# Reshaping an antibody Fv against ribosomal protein bS16

The starting design was an antibody Fv modelled against bS16, a protein of the bacterial small ribosomal subunit. Its VH gathered around a lysine-rich target loop, while its VL spread over neighbouring strands, loops and a helix.

Target: MVKLRLKRVGKKFHAQYKIVAADARSPRDGKFIEELGHYDPHAKKLTLNKELLTKYLDQGAKPTDTVRTLLKQEQFYSNYIASKK

Starting design: VH: QVQLQQSGPRLVRPSQTLSLTCAISGDSVSSRGIGWSWIRQSPSRGLEWLGRTYFDSKWRNDYAVSVKSRITVNPDTSRNQFTLQLNSVTPEDTALYYCARENDDDHYDYDGAFDYWGQGTLVTVSS VL: QSALTQPASVSGSPGQSITISCTGTSSDGGILVYVNWYQQHPDKAPKVLLYENDERASGVSSRFSGSKSGNTASLTISGLQAEDQADYHCSSDYKGDTTVFGGGTKLTVL

Folding the sequences together gives this model.
Amino acid sequence: MVKLRLKRVGKKFHAQYKIVAADARSPRDGKFIEELGHYDPHAKKLTLNKELLTKYLDQGAKPTDTVRTLLKQEQFYSNYIASKK
Amino acid sequence: QVQLQQSGPRLVRPSQTLSLTCAISGDSVSSRGIGWSWIRQSPSRGLEWLGRTYFDSKWRNDYAVSVKSRITVNPDTSRNQFTLQLNSVTPEDTALYYCARENDDDHYDYDGAFDYWGQGTLVTVSS
Amino acid sequence: QSALTQPASVSGSPGQSITISCTGTSSDGGILVYVNWYQQHPDKAPKVLLYENDERASGVSSRFSGSKSGNTASLTISGLQAEDQADYHCSSDYKGDTTVFGGGTKLTVL
């Protein structure tokens, strides 16, 4: 099963996160299939690849709770759900 | 086994500098992936993280916004310890001060947590 | 006022389950990614219970569990025992480079 989850990146004690598509059995910091976005909690900046996000969601990928909350912050998840009825 | 031993004065007058030392055994202050933090606790404010020092290509510091203008945390590699200096103290700085070891996000266990703590030093700021 | 809100106190009887919440304020637009939990007995330094929302520290009983939904993390203690009577603190990364603690919760075992 493919999950949409955060992968911690950035320097020591300066966390940044990638939103990634990954196999659910992969370790948190292990290999992932594709990068779908980036979240900088310091700058409060969220960048999304909406085309890839839609692709993986259409294929049944499941966002973790934290990823789903981030996608709602940009109105992406609500718009996606509305578009699929 | 990692142990953190605190030392420093317990009474400081207002406007002076609070200085505390945390001696490390069972680890190195320059250990990769490890940060060294000061945290204080008071009845009215609970636990409050103050700042850290760590080595990542060079020595680096991060400080809480509330104290950033008054705080310095320094490593001492020759004595394997780190220090807190908090300038211009007021009675509101009265608290139980802890040093603590902080894990890097890249490690398996205790990632992002404080896994070893000093014994605590109660510092009173009073005339 | 802390950036993380915990109830000041909770209580339960031996054998019961209780839950302690830790909610991030949305006033600065931050979102909780990872939350840690600490147990503190009187006159002792805090001890890590959980890290990364739900991972138990070494030697911590499976009676302690964690979860996170949106901007609220929860610590659940099942099968309450007298020794669980302590203060409980949550912490989180703040803006990627600092740390904040919740106000703390005093658990009383009746």

Numbering is sequential along each chain; binder residues are marked VH or VL, and all others belong to the target. VH Arg52, VH Tyr54 and VH Glu102 surrounded Phe13, and VH Asp106 formed a salt bridge with Lys12. VL Val33 rested on Leu6 and Tyr17, and VL Glu52 paired with Arg28.

Every structure and every verdict on binding here came from prediction, not measurement. Each step applied swaps to the incumbent, the best design so far.

## Step 1: VH Arg60→Tyr + VH Asn103→Ile + VL Ile31→Thr

VH Arg60 sat near the similarly charged Lys11, VH Asn103 grazed Phe13, and VL Ile31 lay against Thr69 and Leu70. The modelled interaction got weaker. The variant could not be placed reliably, though the smaller, polar threonine may have covered the helix less well.

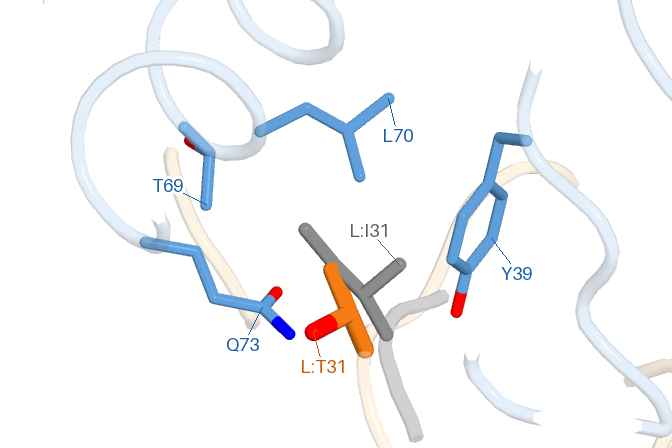
VL Ile31→Thr laid onto the incumbent's pose near Tyr39, Thr69, Leu70 and Gln73, with the old side chain gray, the new one orange and target residues blue. Dashes in these pictures mark polar contacts in a single prediction; a bond that most other predictions lack is treated as absent in the text.

## Step 2: VH Arg60→Gln

This swap removed the positive charge beside Lys11. Predicted binding held level, and the incumbent stayed. The glutamine made no lasting contact, suggesting that the repulsion had cost little.

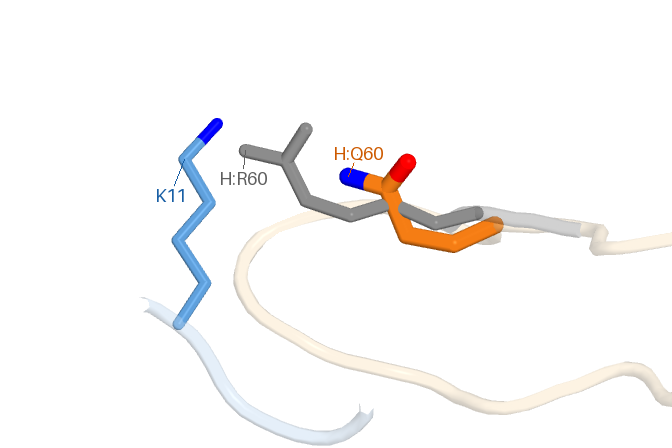
VH Arg60→Gln, shown with Lys11.

## Step 3: VH Tyr54→Arg + VH Glu102→Pro

Both original residues touched Phe13, and VH Tyr54 also lay along Lys12 and hydrogen-bonded to its backbone. The pair was expected to hurt. No dependable pose emerged; arginine may have been repelled by the basic loop, or proline may have distorted CDR-H3.

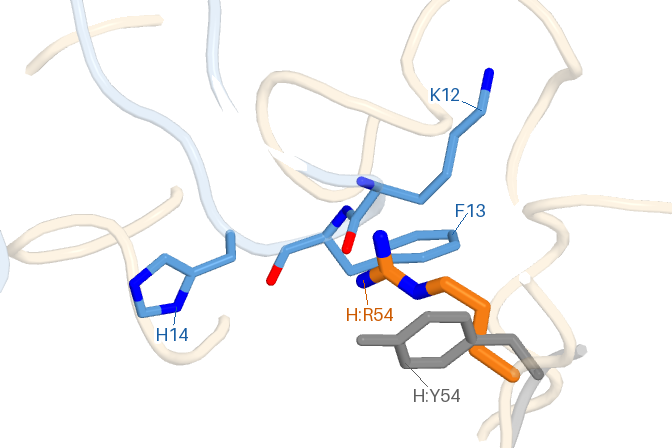
VH Tyr54→Arg laid onto the incumbent's pose beside Lys12, Phe13 and His14.

## Step 4: VH Arg52→Lys + VL Tyr34→Leu + VL Asp93→Asn

VH Arg52 leaned on Phe13 and VL Tyr34 on Arg28, while VL Asp93 had no regular partner. These swaps were predicted to diminish binding. The new arrangement was uncertain, but losing the flat guanidinium and aromatic groups could have loosened both contacts.

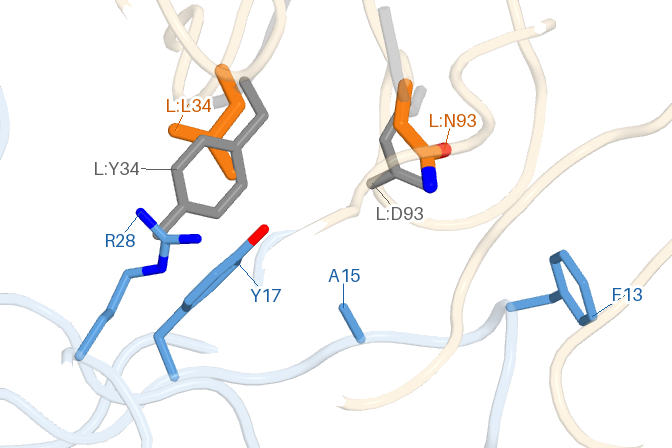
VL Tyr34→Leu + VL Asp93→Asn, shown with Phe13, Ala15, Tyr17 and Arg28.

## Step 5: VH Ile34→Val + VL Val33→Trp

VH Ile34 skimmed Phe13, and VL Val33 nestled against Leu6 and Tyr17. A weaker modelled interaction followed. The Fv found no convincing position, perhaps because tryptophan was too bulky for the valine's place.

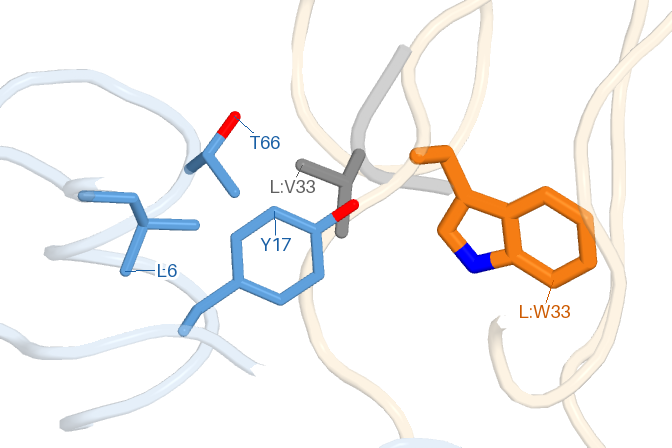
VL Val33→Trp laid onto the incumbent's pose among Leu6, Tyr17 and Thr66.

## Step 6: VL Ile31→Thr + VL Gly96→Arg

VL Ile31 covered Thr69 and Leu70, and VL Gly96 shared a backbone-to-backbone hydrogen bond with Ala15. The combination was expected to hurt, leaving the starting design as incumbent. Its contacts could not be established. Arginine may have obstructed the close backbone approach, although the threonine from step 1 was also suspect.

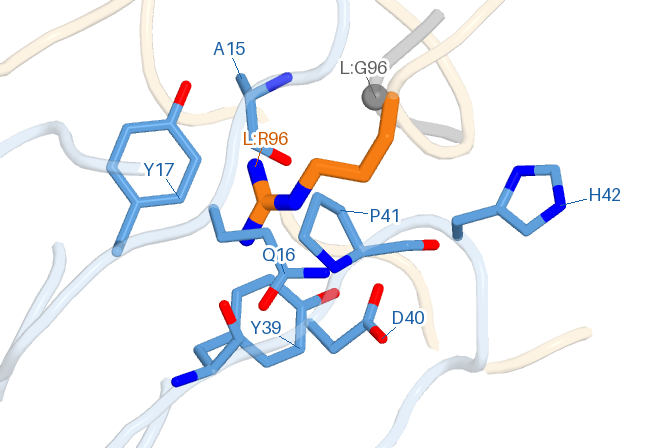
VL Gly96→Arg laid onto the incumbent's pose near Ala15, Tyr17, Tyr39 and His42.

## Step 7: VH Tyr108→Ala + VL Lys95→Asn

VH Tyr108 had no stable contact; VL Lys95 hydrogen-bonded to His42 through its backbone but held its charge near Lys44. The modelled interaction got stronger, and both swaps were kept. VL Asn95 retained the backbone pairing with His42 and hydrogen-bonded to Lys44, while VH Asp104 gained a backbone hydrogen bond to Lys12. Trading repulsion for a hydrogen bond was a plausible cause, though neither swap was tested alone.

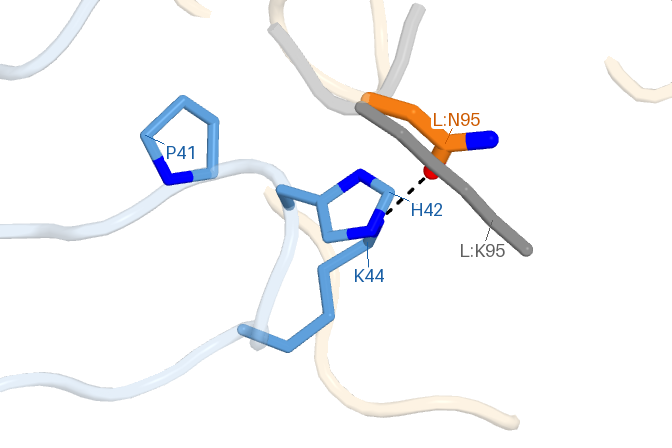
VL Lys95→Asn beside Pro41, His42 and Lys44.

## Step 8: VH Glu102→Gln

VH Glu102 sat against Phe13. Replacing it was predicted to boost binding, giving a new incumbent. Glutamine kept that contact, although VH Asp104 lost its recent bond to Lys12. A neutral amide was probably easier than a carboxylate to shield from water beside a nonpolar ring.

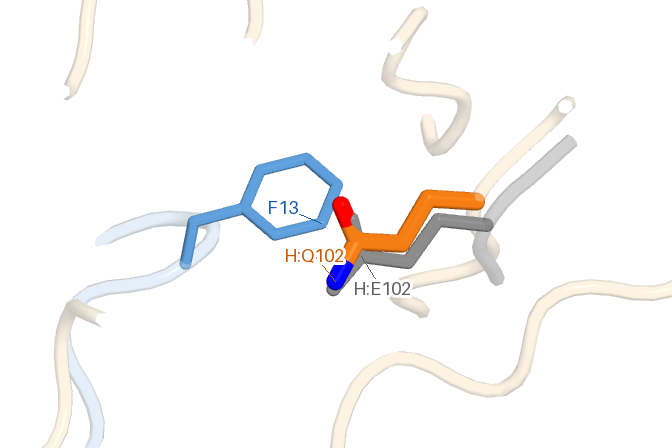
VH Glu102→Gln beside Phe13.

## Step 9: VL Val33→Ile

The valine touching Leu6 and Tyr17 grew by one carbon. The modelled interaction stayed about the same, so the swap was dropped. Isoleucine also reached Tyr39 and Thr66, and VL Asn95 settled against His42, but VL Ile31 left Thr69 and Gln73. Gains and losses may have cancelled.

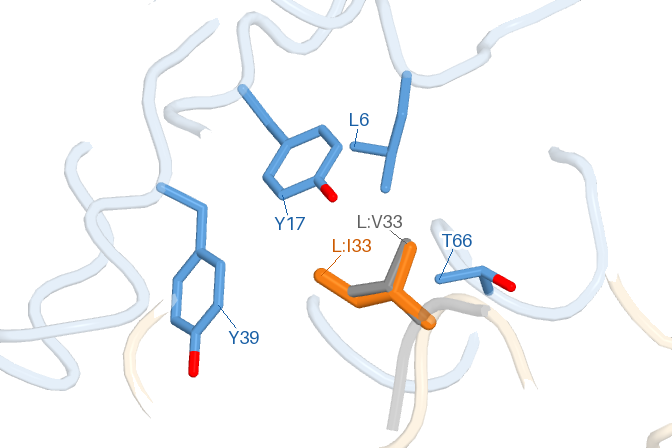
VL Val33→Ile among Leu6, Tyr17, Tyr39 and Thr66.

## Step 10: VH Asp106→Glu

VH Asp106 was salt-bridged to Lys12. Lengthening it was expected neither to help nor to hurt, and the incumbent stood. Glutamate only brushed Arg8, Lys12 and Asp29, suggesting that the bridge was dispensable here.

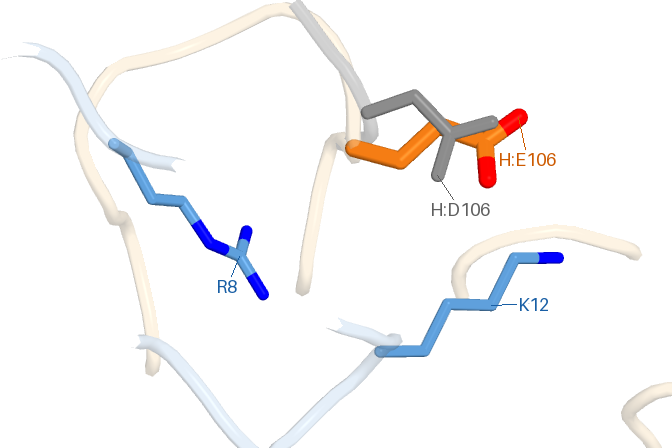
VH Asp106→Glu, shown with Arg8 and Lys12.

## Step 11: VH Asp109→Arg + VL Asp97→Ile

In the incumbent, VH Asp109 formed a salt bridge with Arg28, while VL Asp97 touched His14 and His42, hydrogen-bonding to the latter. The pair was expected to help and was carried forward. VH Arg109 had no consistent partner, but VH Asp111 took over the bridge, and VL Ile97 lay against both histidines. A nonpolar side chain may have suited those rings, though the two effects could not be separated.

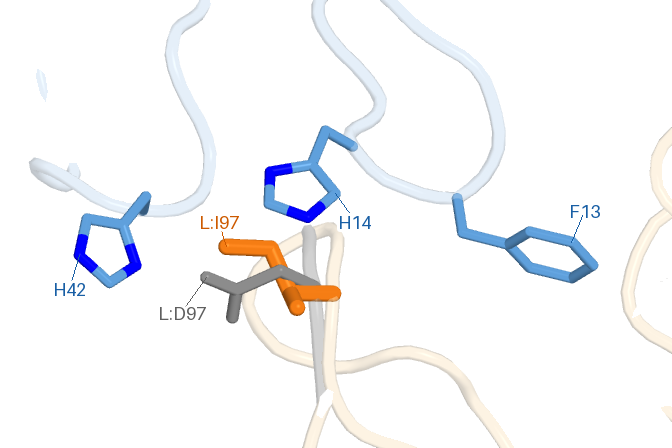
VL Asp97→Ile near Phe13, His14 and His42.

## Step 12: VH Gln102→Glu + VL Leu32→Ile + VL Tyr34→Phe

VH Gln102 contacted Phe13, VL Leu32 grazed Thr66, and VL Tyr34 rested on Tyr17 and Arg28. Together the swaps weakened the modelled interaction. The first two positions kept their contacts, but VL Phe34 lost Arg28, as did the VH Asp111 salt bridge. Undoing step 8 and loosening the hold on Arg28 could both have contributed.

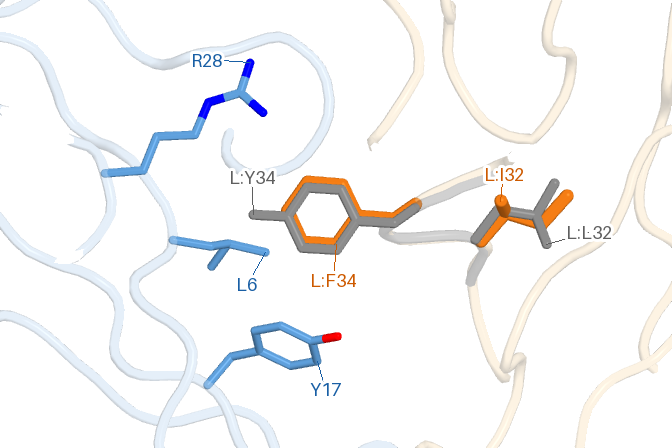
VL Tyr34→Phe + VL Leu32→Ile, shown with Leu6, Tyr17 and Arg28.

## Step 13: VH Asp106→Glu + VH Asp111→Tyr

By now VH Asp106 only skimmed Arg28 and Asp29, while VH Asp111 formed salt bridges with Arg8 and Arg28. The swaps were predicted to boost binding and joined the incumbent. VH Glu106 bridged to Lys12 and VH Tyr111 lay on Arg8 and Ala15, although VH Arg109 ended up near the positive Arg28. Since the glutamate had been neutral earlier, the gain probably involved the tyrosine, alone or in combination.

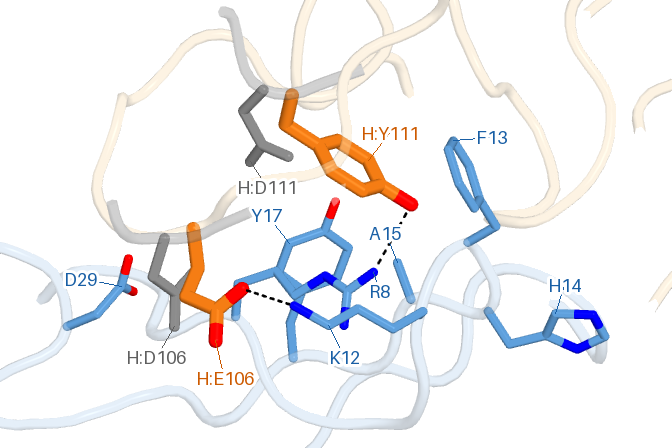
VH Asp111→Tyr + VH Asp106→Glu near Arg8, Lys12, Phe13 and Ala15.

## Step 14: VH Arg109→Asp + VL Gly30→Phe + VL Val33→Ile

VH Arg109 pressed against Arg28, VL Gly30 lightly touched Tyr39 and Lys44, and VL Val33 sat on Leu6 and Tyr17. The modelled interaction grew stronger, and all three swaps were retained. VH Asp109 made no persistent contact, VL Phe30 grazed Lys44, and VL Ile33 added Tyr39 and Thr66. Elsewhere, VH His107 met Asp29 and VL Ile31 regained Gln73, while VH Tyr111 stopped lying against Arg8 and VL Gly29 lost a hydrogen bond to Gln73. Relieved repulsion and fuller packing may both have mattered, though isoleucine alone had changed little.

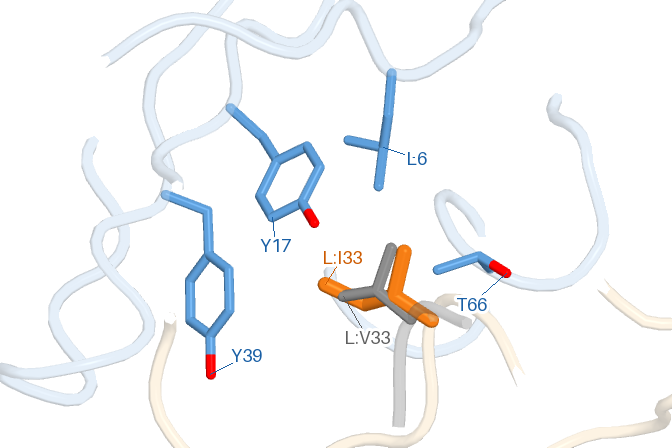
VL Val33→Ile, shown with Leu6, Tyr17, Tyr39 and Thr66.

## Step 15: VH Gln102→Leu + VL Tyr34→Pro

VH Gln102 still touched Phe13, while VL Tyr34 now only brushed Tyr17 and Arg28. This pair was predicted to diminish binding sharply. Leucine stayed on Phe13, but proline made no lasting contact, VL Ile33 left Leu6, and VH Tyr54 no longer rested on Lys12. Proline may have distorted CDR-L1, although a cost from leucine could not be excluded.

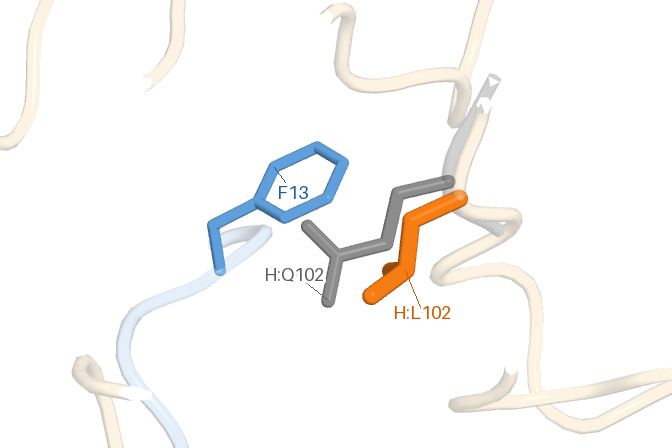
VH Gln102→Leu beside Phe13.

## The resulting design

The best design came from step 14, with predicted binding far stronger than at the start.

Final design: VH: QVQLQQSGPRLVRPSQTLSLTCAISGDSVSSRGIGWSWIRQSPSRGLEWLGRTYFDSKWRNDYAVSVKSRITVNPDTSRNQFTLQLNSVTPEDTALYYCARQNDDEHADYYGAFDYWGQGTLVTVSS VL: QSALTQPASVSGSPGQSITISCTGTSSDGFILIYVNWYQQHPDKAPKVLLYENDERASGVSSRFSGSKSGNTASLTISGLQAEDQADYHCSSDYNGITTVFGGGTKLTVL

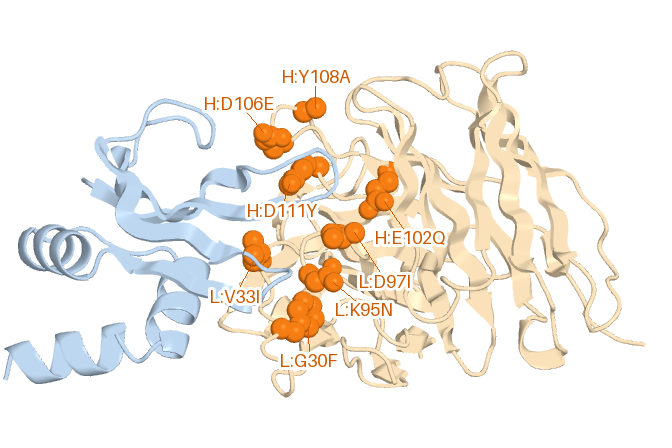
The whole final complex, with the target pale blue, the binder pale orange and side chains differing from the start as orange spheres.

## What bS16 wanted from a binder

The predictions favored enclosing Phe13 with VH Arg52, aromatic VH Tyr54 and neutral VH Gln102, the only swap shown to help alone. Charged target residues found polar or oppositely charged partners: VH Asp104 and VH Tyr111 for Arg8, VL Glu52 for Arg28, and VL Lys68 for Asp65.

The favored design also put branched, nonpolar side chains on the helix (VL Ile31), the Leu6 and Tyr17 patch (VL Ile33), and the histidines (VL Ile97). Uncharged VL Asn95 and small VL Gly96 supplied backbone bonds to His42 and Ala15.

The warnings came from combined swaps and remained tentative. The predictions leaned against positive charge facing Lys12, Arg28 or Lys44, very bulky residues at VL 33 or VL 96, threonine at VL 31, and replacing VL Tyr34, especially with proline.